Minibinder against a LuxR-family regulatory protein from Actinomycetes: what each change does at the interface

The target is a LuxR-family regulatory protein, possibly just one domain of it. Proteins of this family typically bind DNA through a helix-turn-helix.

Target sequence: MTGKRTPCDSGPPSEALTEREGEIAVLVAEGGANADIAAELFISLGTVKTHVASIQRKFGVRNRVGIAVRVFERGYTFSRRRK

The binder is a 94-residue helical minibinder.

Starting binder sequence: SLVERIKRRMFRKVRKFERILRRLMKIANPEGARDIRRLFVILNIFKRRVRKAKAHDLRELRKQLRGIRKNVKWVRKKVIKSAAEEAAGGSSNQ

The two are predicted to dock like this:
Amino acid sequence: MTGKRTPCDSGPPSEALTEREGEIAVLVAEGGANADIAAELFISLGTVKTHVASIQRKFGVRNRVGIAVRVFERGYTFSRRRK
Amino acid sequence: SLVERIKRRMFRKVRKFERILRRLMKIANPEGARDIRRLFVILNIFKRRVRKAKAHDLRELRKQLRGIRKNVKWVRKKVIKSAAEEAAGGSSNQ
Repeated sequence: MTGKRTPCDSGPPSEALTEREGEIAVLVAEGGANADIAAELFISLGTVKTHVASIQRKFGVRNRVGIAVRVFERGYTFSRRRK
Repeated sequence: SLVERIKRRMFRKVRKFERILRRLMKIANPEGARDIRRLFVILNIFKRRVRKAKAHDLRELRKQLRGIRKNVKWVRKKVIKSAAEEAAGGSSNQ
């Protein structure tokens, strides 16, 4: 069953990030380049790029500064990281 | 106090970033201007966090400030590149 991406299921508002996506979003907000994030999380550069694209779609933003502002505004990943 | 000295240094760095961003706004295209406005939002949130901070918060705030600096550098590079491309023969949107 291909094509089971969930387009339009959640509507235009941002969706909740997965745990991995949350980790990556925080690292982007901290100024991490994709290669640095890949090294930090022990995953491939390609995997980071895929996650960044997913975060951008979920946040409705087009670049890393857009991700950063959403992280700062929502506090989503800061709450999880304070533990 | 030491905490207040550290906070004053953080605010001084924020003011430097704000000056850089205001100068960049003069040459930014609409996309660059949007990115600059997002950085002002981030800086305003950061300033509120510094005002409320206790000593144990300062390590995390320094980490955030380093990330903000990297994002300011990224936007500066992008804005300058776009302005140079427009001057070299790109479309005008004035």

The site combines target helix residues (A29, E30, R64, V65, G66, A68, V69, F72, E73, S79) with loop residues (G31, N63, G75, Y76, T77, F78, R82, K83). It offers a nonpolar strip, V65 to F72, with polar and charged groups around it.

Two binder helices cover it. On helix 2, D35 hydrogen-bonds to target N63, R38, L39, I42 and I45 line the nonpolar strip, and R49 hydrogen-bonds to the backbone of F72. On helix 3, K63 pairs with target E30, while E60 sits near that same acid. I68 meets F72, K70 meets G31, N71 hydrogen-bonds to the backbone of A29, and W74 covers N63, R64 and V65.

The structures and the binding changes below are all computed, not measured. Each design is compared with the parent sequence, meaning the best one so far, and its changes are kept only if it is predicted to beat that parent.

1. This design makes one change, D35->S on helix 2. In the parent sequence, D35 hydrogen-bonds to target N63. Annotation for D35->S: predicted to be strongly affinity-reducing, so D35 stays. The model no longer places the binder with confidence, so there are no new contacts to read. A likely reason is that serine is shorter and uncharged, and so a poorer partner for N63.

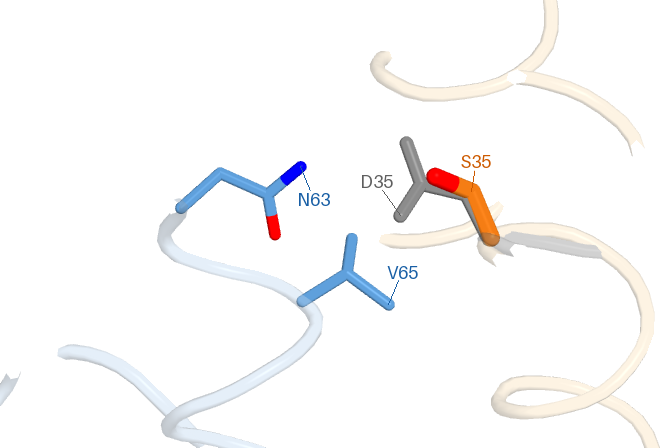
Close-up of D35->S laid onto the earlier design's pose, with the old side chain gray, the new one orange, and target N63 and V65 blue. Here and below, any dashes link polar atoms that lie close in one sampled model; the discussion ignores those that don't recur across predictions.

2. Here the change is N71->E, on helix 3. N71 hydrogen-bonds to the backbone of target A29. In this binder, N71->E is predicted to reduce binding by a wide margin, and the parent sequence stands. Again no dependable placement comes out. Glutamate is longer and negatively charged, and target E30 is right beside A29, so repulsion is a plausible cause.

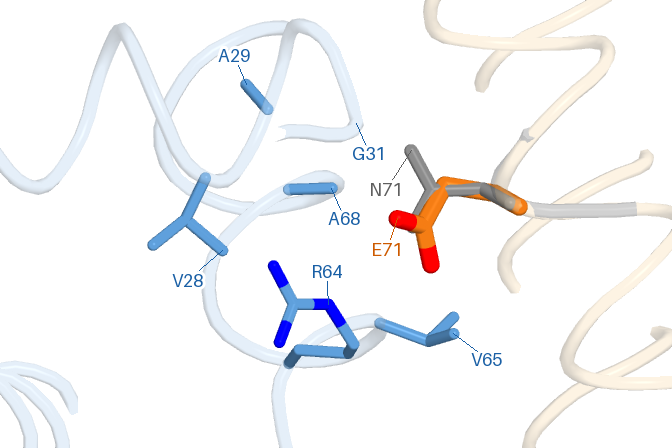
Close-up of N71->E laid onto the earlier design's pose, with target V28, A29, G31, R64, V65 and A68.

3. This design pairs I45->E (helix 2) with Q64->M (helix 3). I45 rests against target F72 and E73, while Q64 only grazes F72. Together, I45->E and Q64->M appear to impair binding badly in the prediction, and neither is kept. The pose is too uncertain to show what replaces the old contacts. Putting a negative charge next to E73 probably hurts, but the pair doesn't separate the two effects.

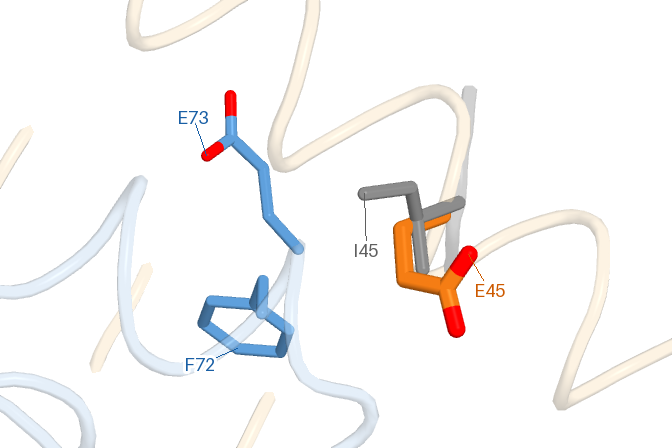
Close-up of I45->E, with target F72 and E73.

4. The changes are V41->K on helix 2 and G67->A on helix 3. V41 has slight contact with target E73, and G67 has slight contact with A29, E30 and G31. If both are made, the binder is predicted to bind the target better, so K41 and A67 join the parent sequence. K41 now forms a salt bridge with E73 and also touches V69, while A67 reaches E30 and F78. Nearby, E60 is no longer crowded against E30; it touches T77 and hydrogen-bonds to the backbone of F78. Q64 gains F78, and W74 loses N63. The opposite charges of K41 and E73 probably help, though the share of each change is unknown.

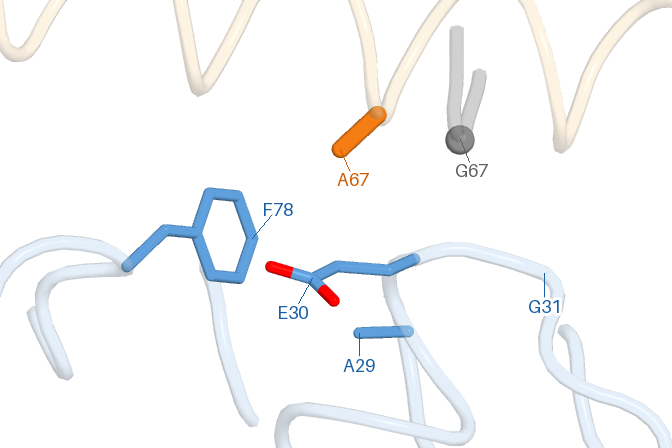
Close-up of G67->A, with target A29, E30, G31 and F78.

5. Two helix 2 residues change, R38->V and I42->W. R38 hydrogen-bonds to target N63 and lies along V65, G66 and V69; I42 sits among A68, V69 and F72. It is R38->V with I42->W whose consequences are reported here: binding is predicted to worsen greatly, and the parent sequence is unchanged. No reliable pose emerges. Valine can't replace arginine's hydrogen bond, and tryptophan may be too large for isoleucine's place.

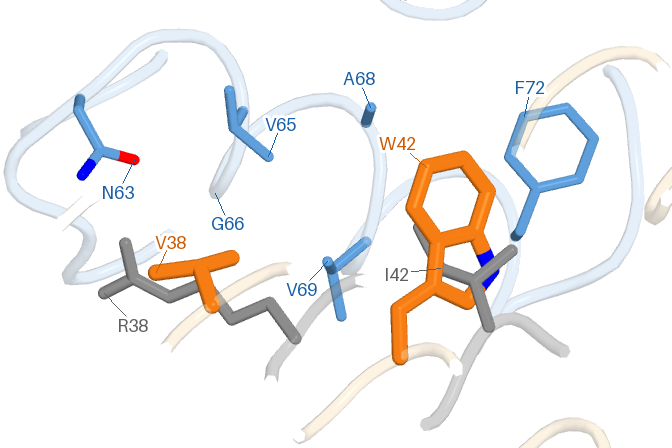
Close-up of R38->V and I42->W, with target N63, V65, G66, A68, V69 and F72.

6. This design makes L39->Y and I45->Y, both on helix 2. L39 contacts target V65, and I45 contacts E73. Annotation for L39->Y with I45->Y: strongly affinity-reducing, as predicted, and both are dropped. The modelled complex is not trustworthy enough to list contacts. Two bulky aromatic rings in place of compact aliphatic side chains may simply not fit.

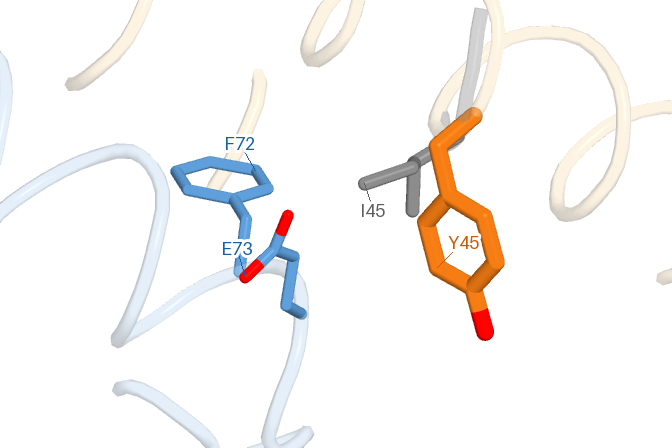
Close-up of I45->Y laid onto the earlier design's pose, with target F72 and E73.

7. The changes are D35->E on helix 2 and V75->L on helix 3. D35 hydrogen-bonds to target N63 and touches V65, which V75 just reaches. In this binder, the pair is predicted to reduce binding sharply, so D35 and V75 remain. The new placement is not confident. Glutamate keeps the charge but is longer, which suggests that reach matters at position 35, although V75->L may contribute.

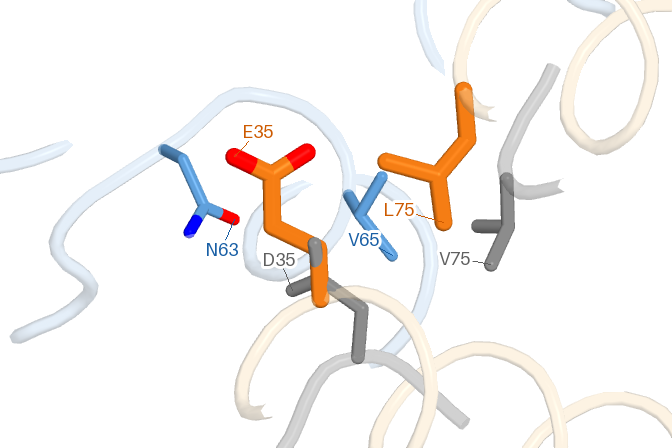
Close-up of D35->E and V75->L, with target N63 and V65.

8. Here E31->L and D35->I are made together on helix 2. E31 lies at the edge of the site with only marginal contact to target N63; D35 holds its hydrogen bond to N63 and touches V65. E31->L with D35->I appears to impair binding severely, by prediction, and the parent sequence stands. The model settles on no clear pose. Isoleucine can't hydrogen-bond to N63 through its side chain, a likely part of the loss.

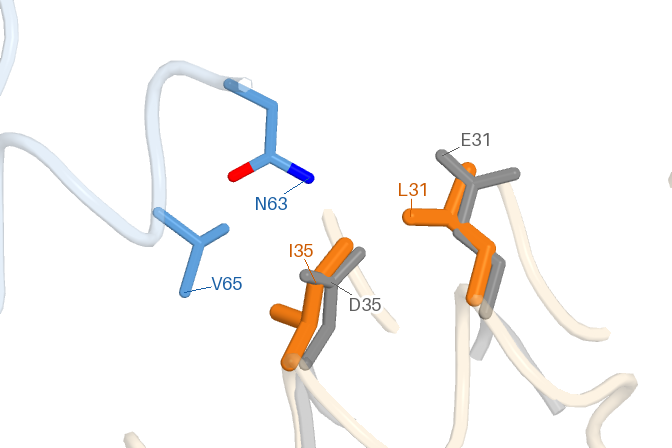
Close-up of D35->I and E31->L laid onto the earlier design's pose, with target N63 and V65.

9. This design combines K41->V, which restores the starting residue, with N71->Y. K41 makes the salt bridge with target E73 and touches V69; N71 hydrogen-bonds to the backbone of A29. If both are made, the binder is predicted to bind the target much worse, so K41 and N71 stay. This time the contacts can be read. V41 keeps only V69, while Y71 hydrogen-bonds to the backbone of V28 and touches G31, R64, V65 and A68. W74 regains N63, and A67 loses F78. Losing the charge pair with E73 is a plausible cost, but Y71's many contacts leave the size of the drop unexplained.

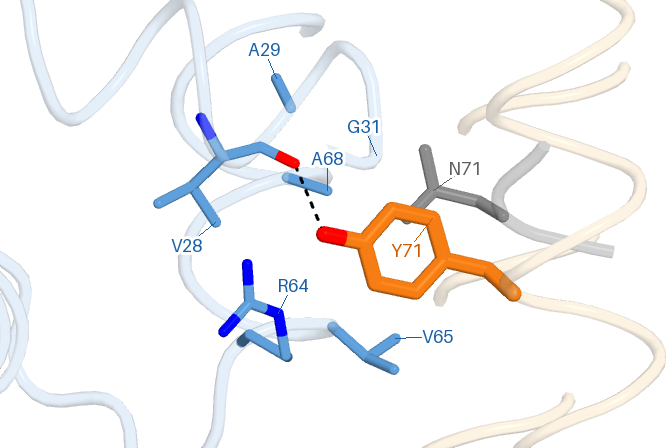
Close-up of N71->Y, with target V28, A29, G31, R64, V65 and A68.

10. Both changes are to phenylalanine on helix 2: D35->F and L39->F. D35 hydrogen-bonds to target N63 and touches V65, and L39 also touches V65. The consequences reported for D35->F with L39->F are that binding worsens greatly, according to the model, and neither is kept. There is no pose to rely on. Phenylalanine lacks the polar group that D35 offers N63, and the added bulk may not fit.

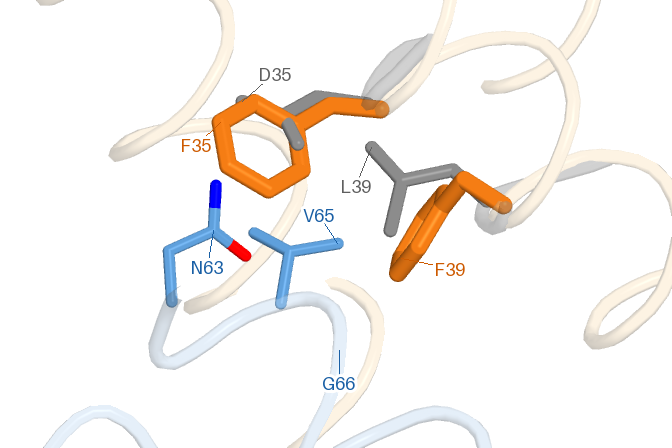
Close-up of D35->F and L39->F laid onto the earlier design's pose, with target N63, V65 and G66.

11. The only change is E85->F, toward the end of helix 3. E85 has no lasting contact with the target. Annotation for E85->F: affinity-enhancing, as predicted, and F85 enters the parent sequence. F85 doesn't settle against the target either; the one gain is elsewhere, where E60 now touches F78. The contacts don't explain the improvement.

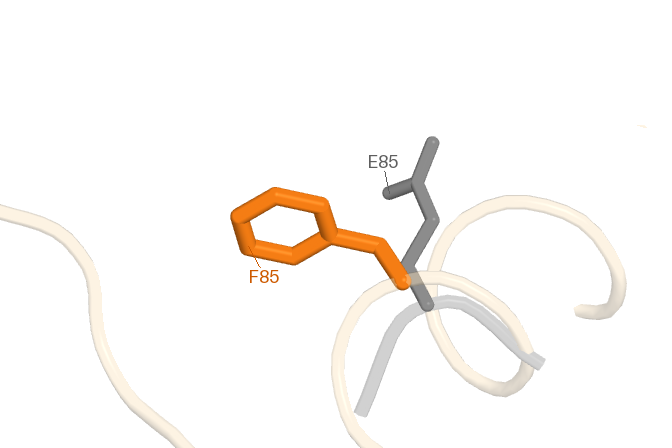
Close-up of E85->F, where no target residue is close enough to be drawn.

12. The changes are L39->Q on helix 2 and Q64->L on helix 3. L39 contacts target V65, and Q64 contacts F72 and F78. In this binder, the two together are predicted to reduce binding heavily, and the parent sequence stays. The pose is unresolved. A polar glutamine facing nonpolar V65 is a reasonable suspect, while the part played by Q64->L can't be told.

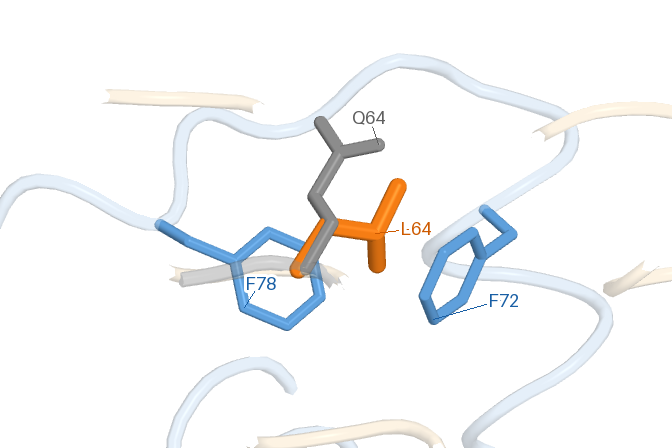
Close-up of Q64->L laid onto the earlier design's pose, with target F72 and F78.

13. D35->E returns, now with A67->T on helix 3. D35 hydrogen-bonds to target N63 and touches V65; A67 sits against E30 and F78. D35->E with A67->T appears, in the prediction, to impair binding strongly, so neither is carried forward. The complex is again not modelled with confidence. Both new side chains are larger than the old ones, which may be too much for the space.

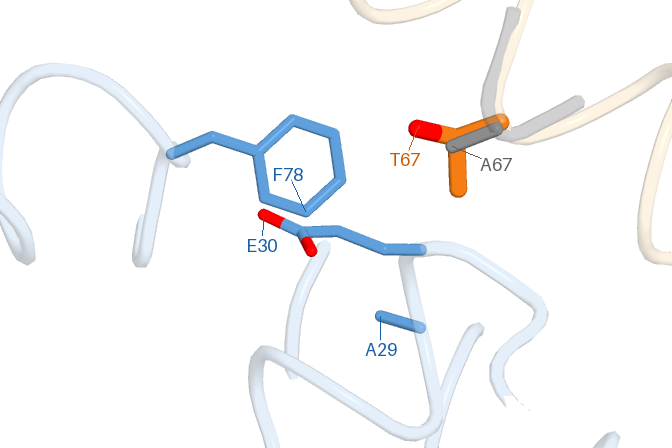
Close-up of A67->T, with target A29, E30 and F78.

14. This design makes R38->K on helix 2 and V75->T on helix 3. R38 runs along target V65, G66 and V69, and V75 touches V65. If both are made, the binder is expected to bind the target far worse, and the parent sequence holds. K38 keeps V65 and V69 but loses G66, T75 has little left with V65, and K41 no longer rests against E73. Lysine keeps the positive charge, so charge alone doesn't seem to be enough at position 38.

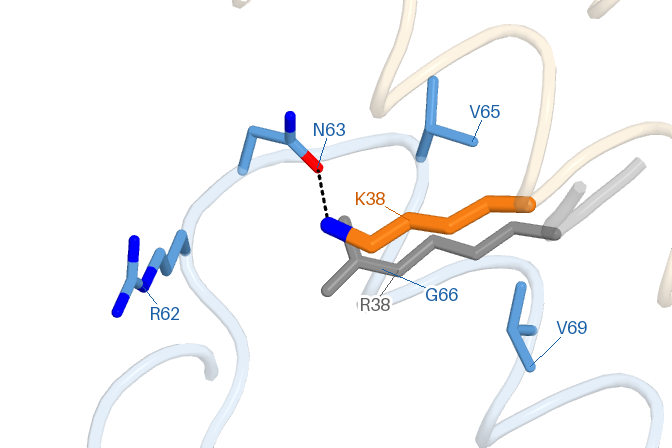
Close-up of R38->K, with target R62, N63, V65, G66 and V69.

15. The changes are K16->Q on helix 1 and K63->F on helix 3. K16 has no steady contact with the target; K63 now touches F78. It is K16->Q with K63->F whose consequences are reported here: binding is predicted to improve, and both are kept. F63 covers F78, S79 and R82, and R59 gains a hydrogen bond to the backbone of R82. Q16 still touches nothing on the target. An aromatic ring suits F78, which probably explains part of the gain.

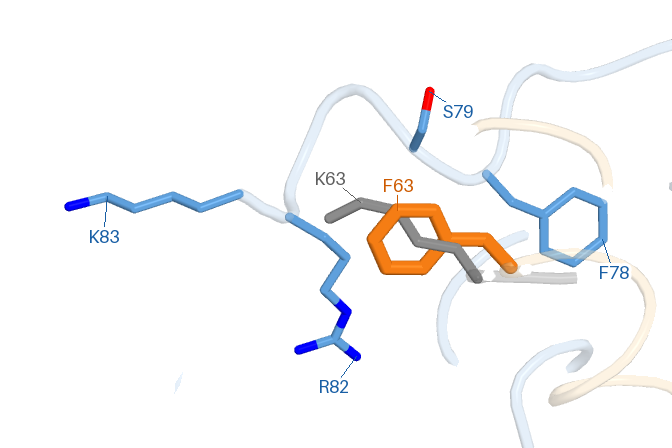
Close-up of K63->F, with target F78, S79, R82 and K83.

16. R49->M on helix 2 is combined with A67->K on helix 3. R49 hydrogen-bonds to the backbone of target F72, and A67 touches E30 and F78. Annotation for R49->M with A67->K: affinity-reducing, by prediction, so R49 and A67 remain. The binder takes a different pose, with M49 against N63, R64 and V65, and K67 touching V69 and pairing with E73. Methionine can't make arginine's hydrogen bond to F72, but the shifted pose blurs any single cause.

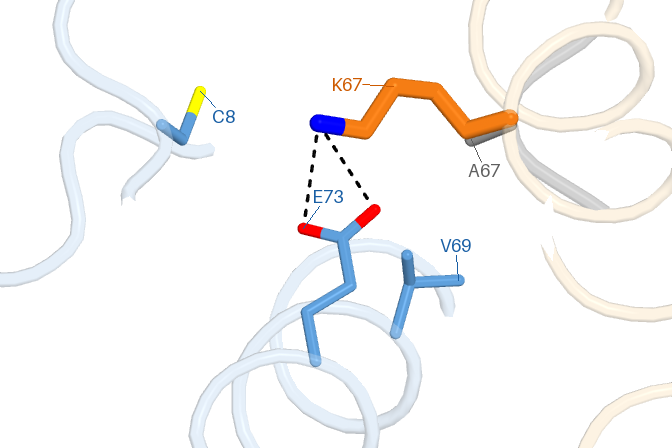
Close-up of A67->K, with the old binder laid onto the new pose and target C8, V69 and E73.

The best design is therefore the parent sequence after design 15, carrying K16->Q, V41->K, G67->A, K63->F and E85->F. It is predicted to bind far better than the starting binder.

Final binder sequence: SLVERIKRRMFRKVRQFERILRRLMKIANPEGARDIRRLFKILNIFKRRVRKAKAHDLRELRFQLRAIRKNVKWVRKKVIKSAAFEAAGGSSNQ

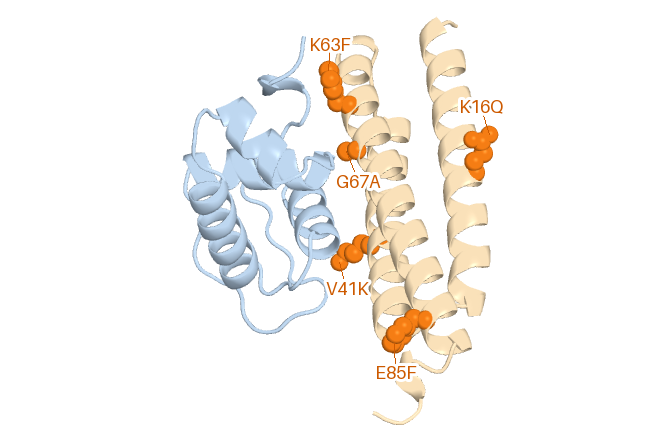
The whole final complex, with the target pale blue, the binder pale orange, and the side chains that differ from the start shown as orange spheres.

What does this target want from a binder? The predictions favor aspartate at position 35, facing N63. Serine alone costs a lot there, and glutamate, isoleucine and phenylalanine all fall in paired designs. They also favor asparagine at 71, by the backbone of A29: glutamate alone fails, and tyrosine fails alongside K41->V.

Along V65 to F72, keep compact aliphatic side chains at 39, 42 and 45. The aromatic and polar or charged replacements tried there all do badly, though always with a second change. Arginine looks best at 38 and 49, with the same caveat. Lysine at 41 suits the acid E73, and a small alanine at 67 sits well by E30 and F78; those two arrived together. Near F78, an aromatic at 63 is favored, though it came with K16->Q.

Avoid trading away the polar contacts to N63 and the A29 backbone, adding negative charge near E30 or E73, and forcing bulk into the helix 2 face. Finally, E85->F is a reminder that a predicted gain can come from a position that never touches the target, for reasons the contacts don't show.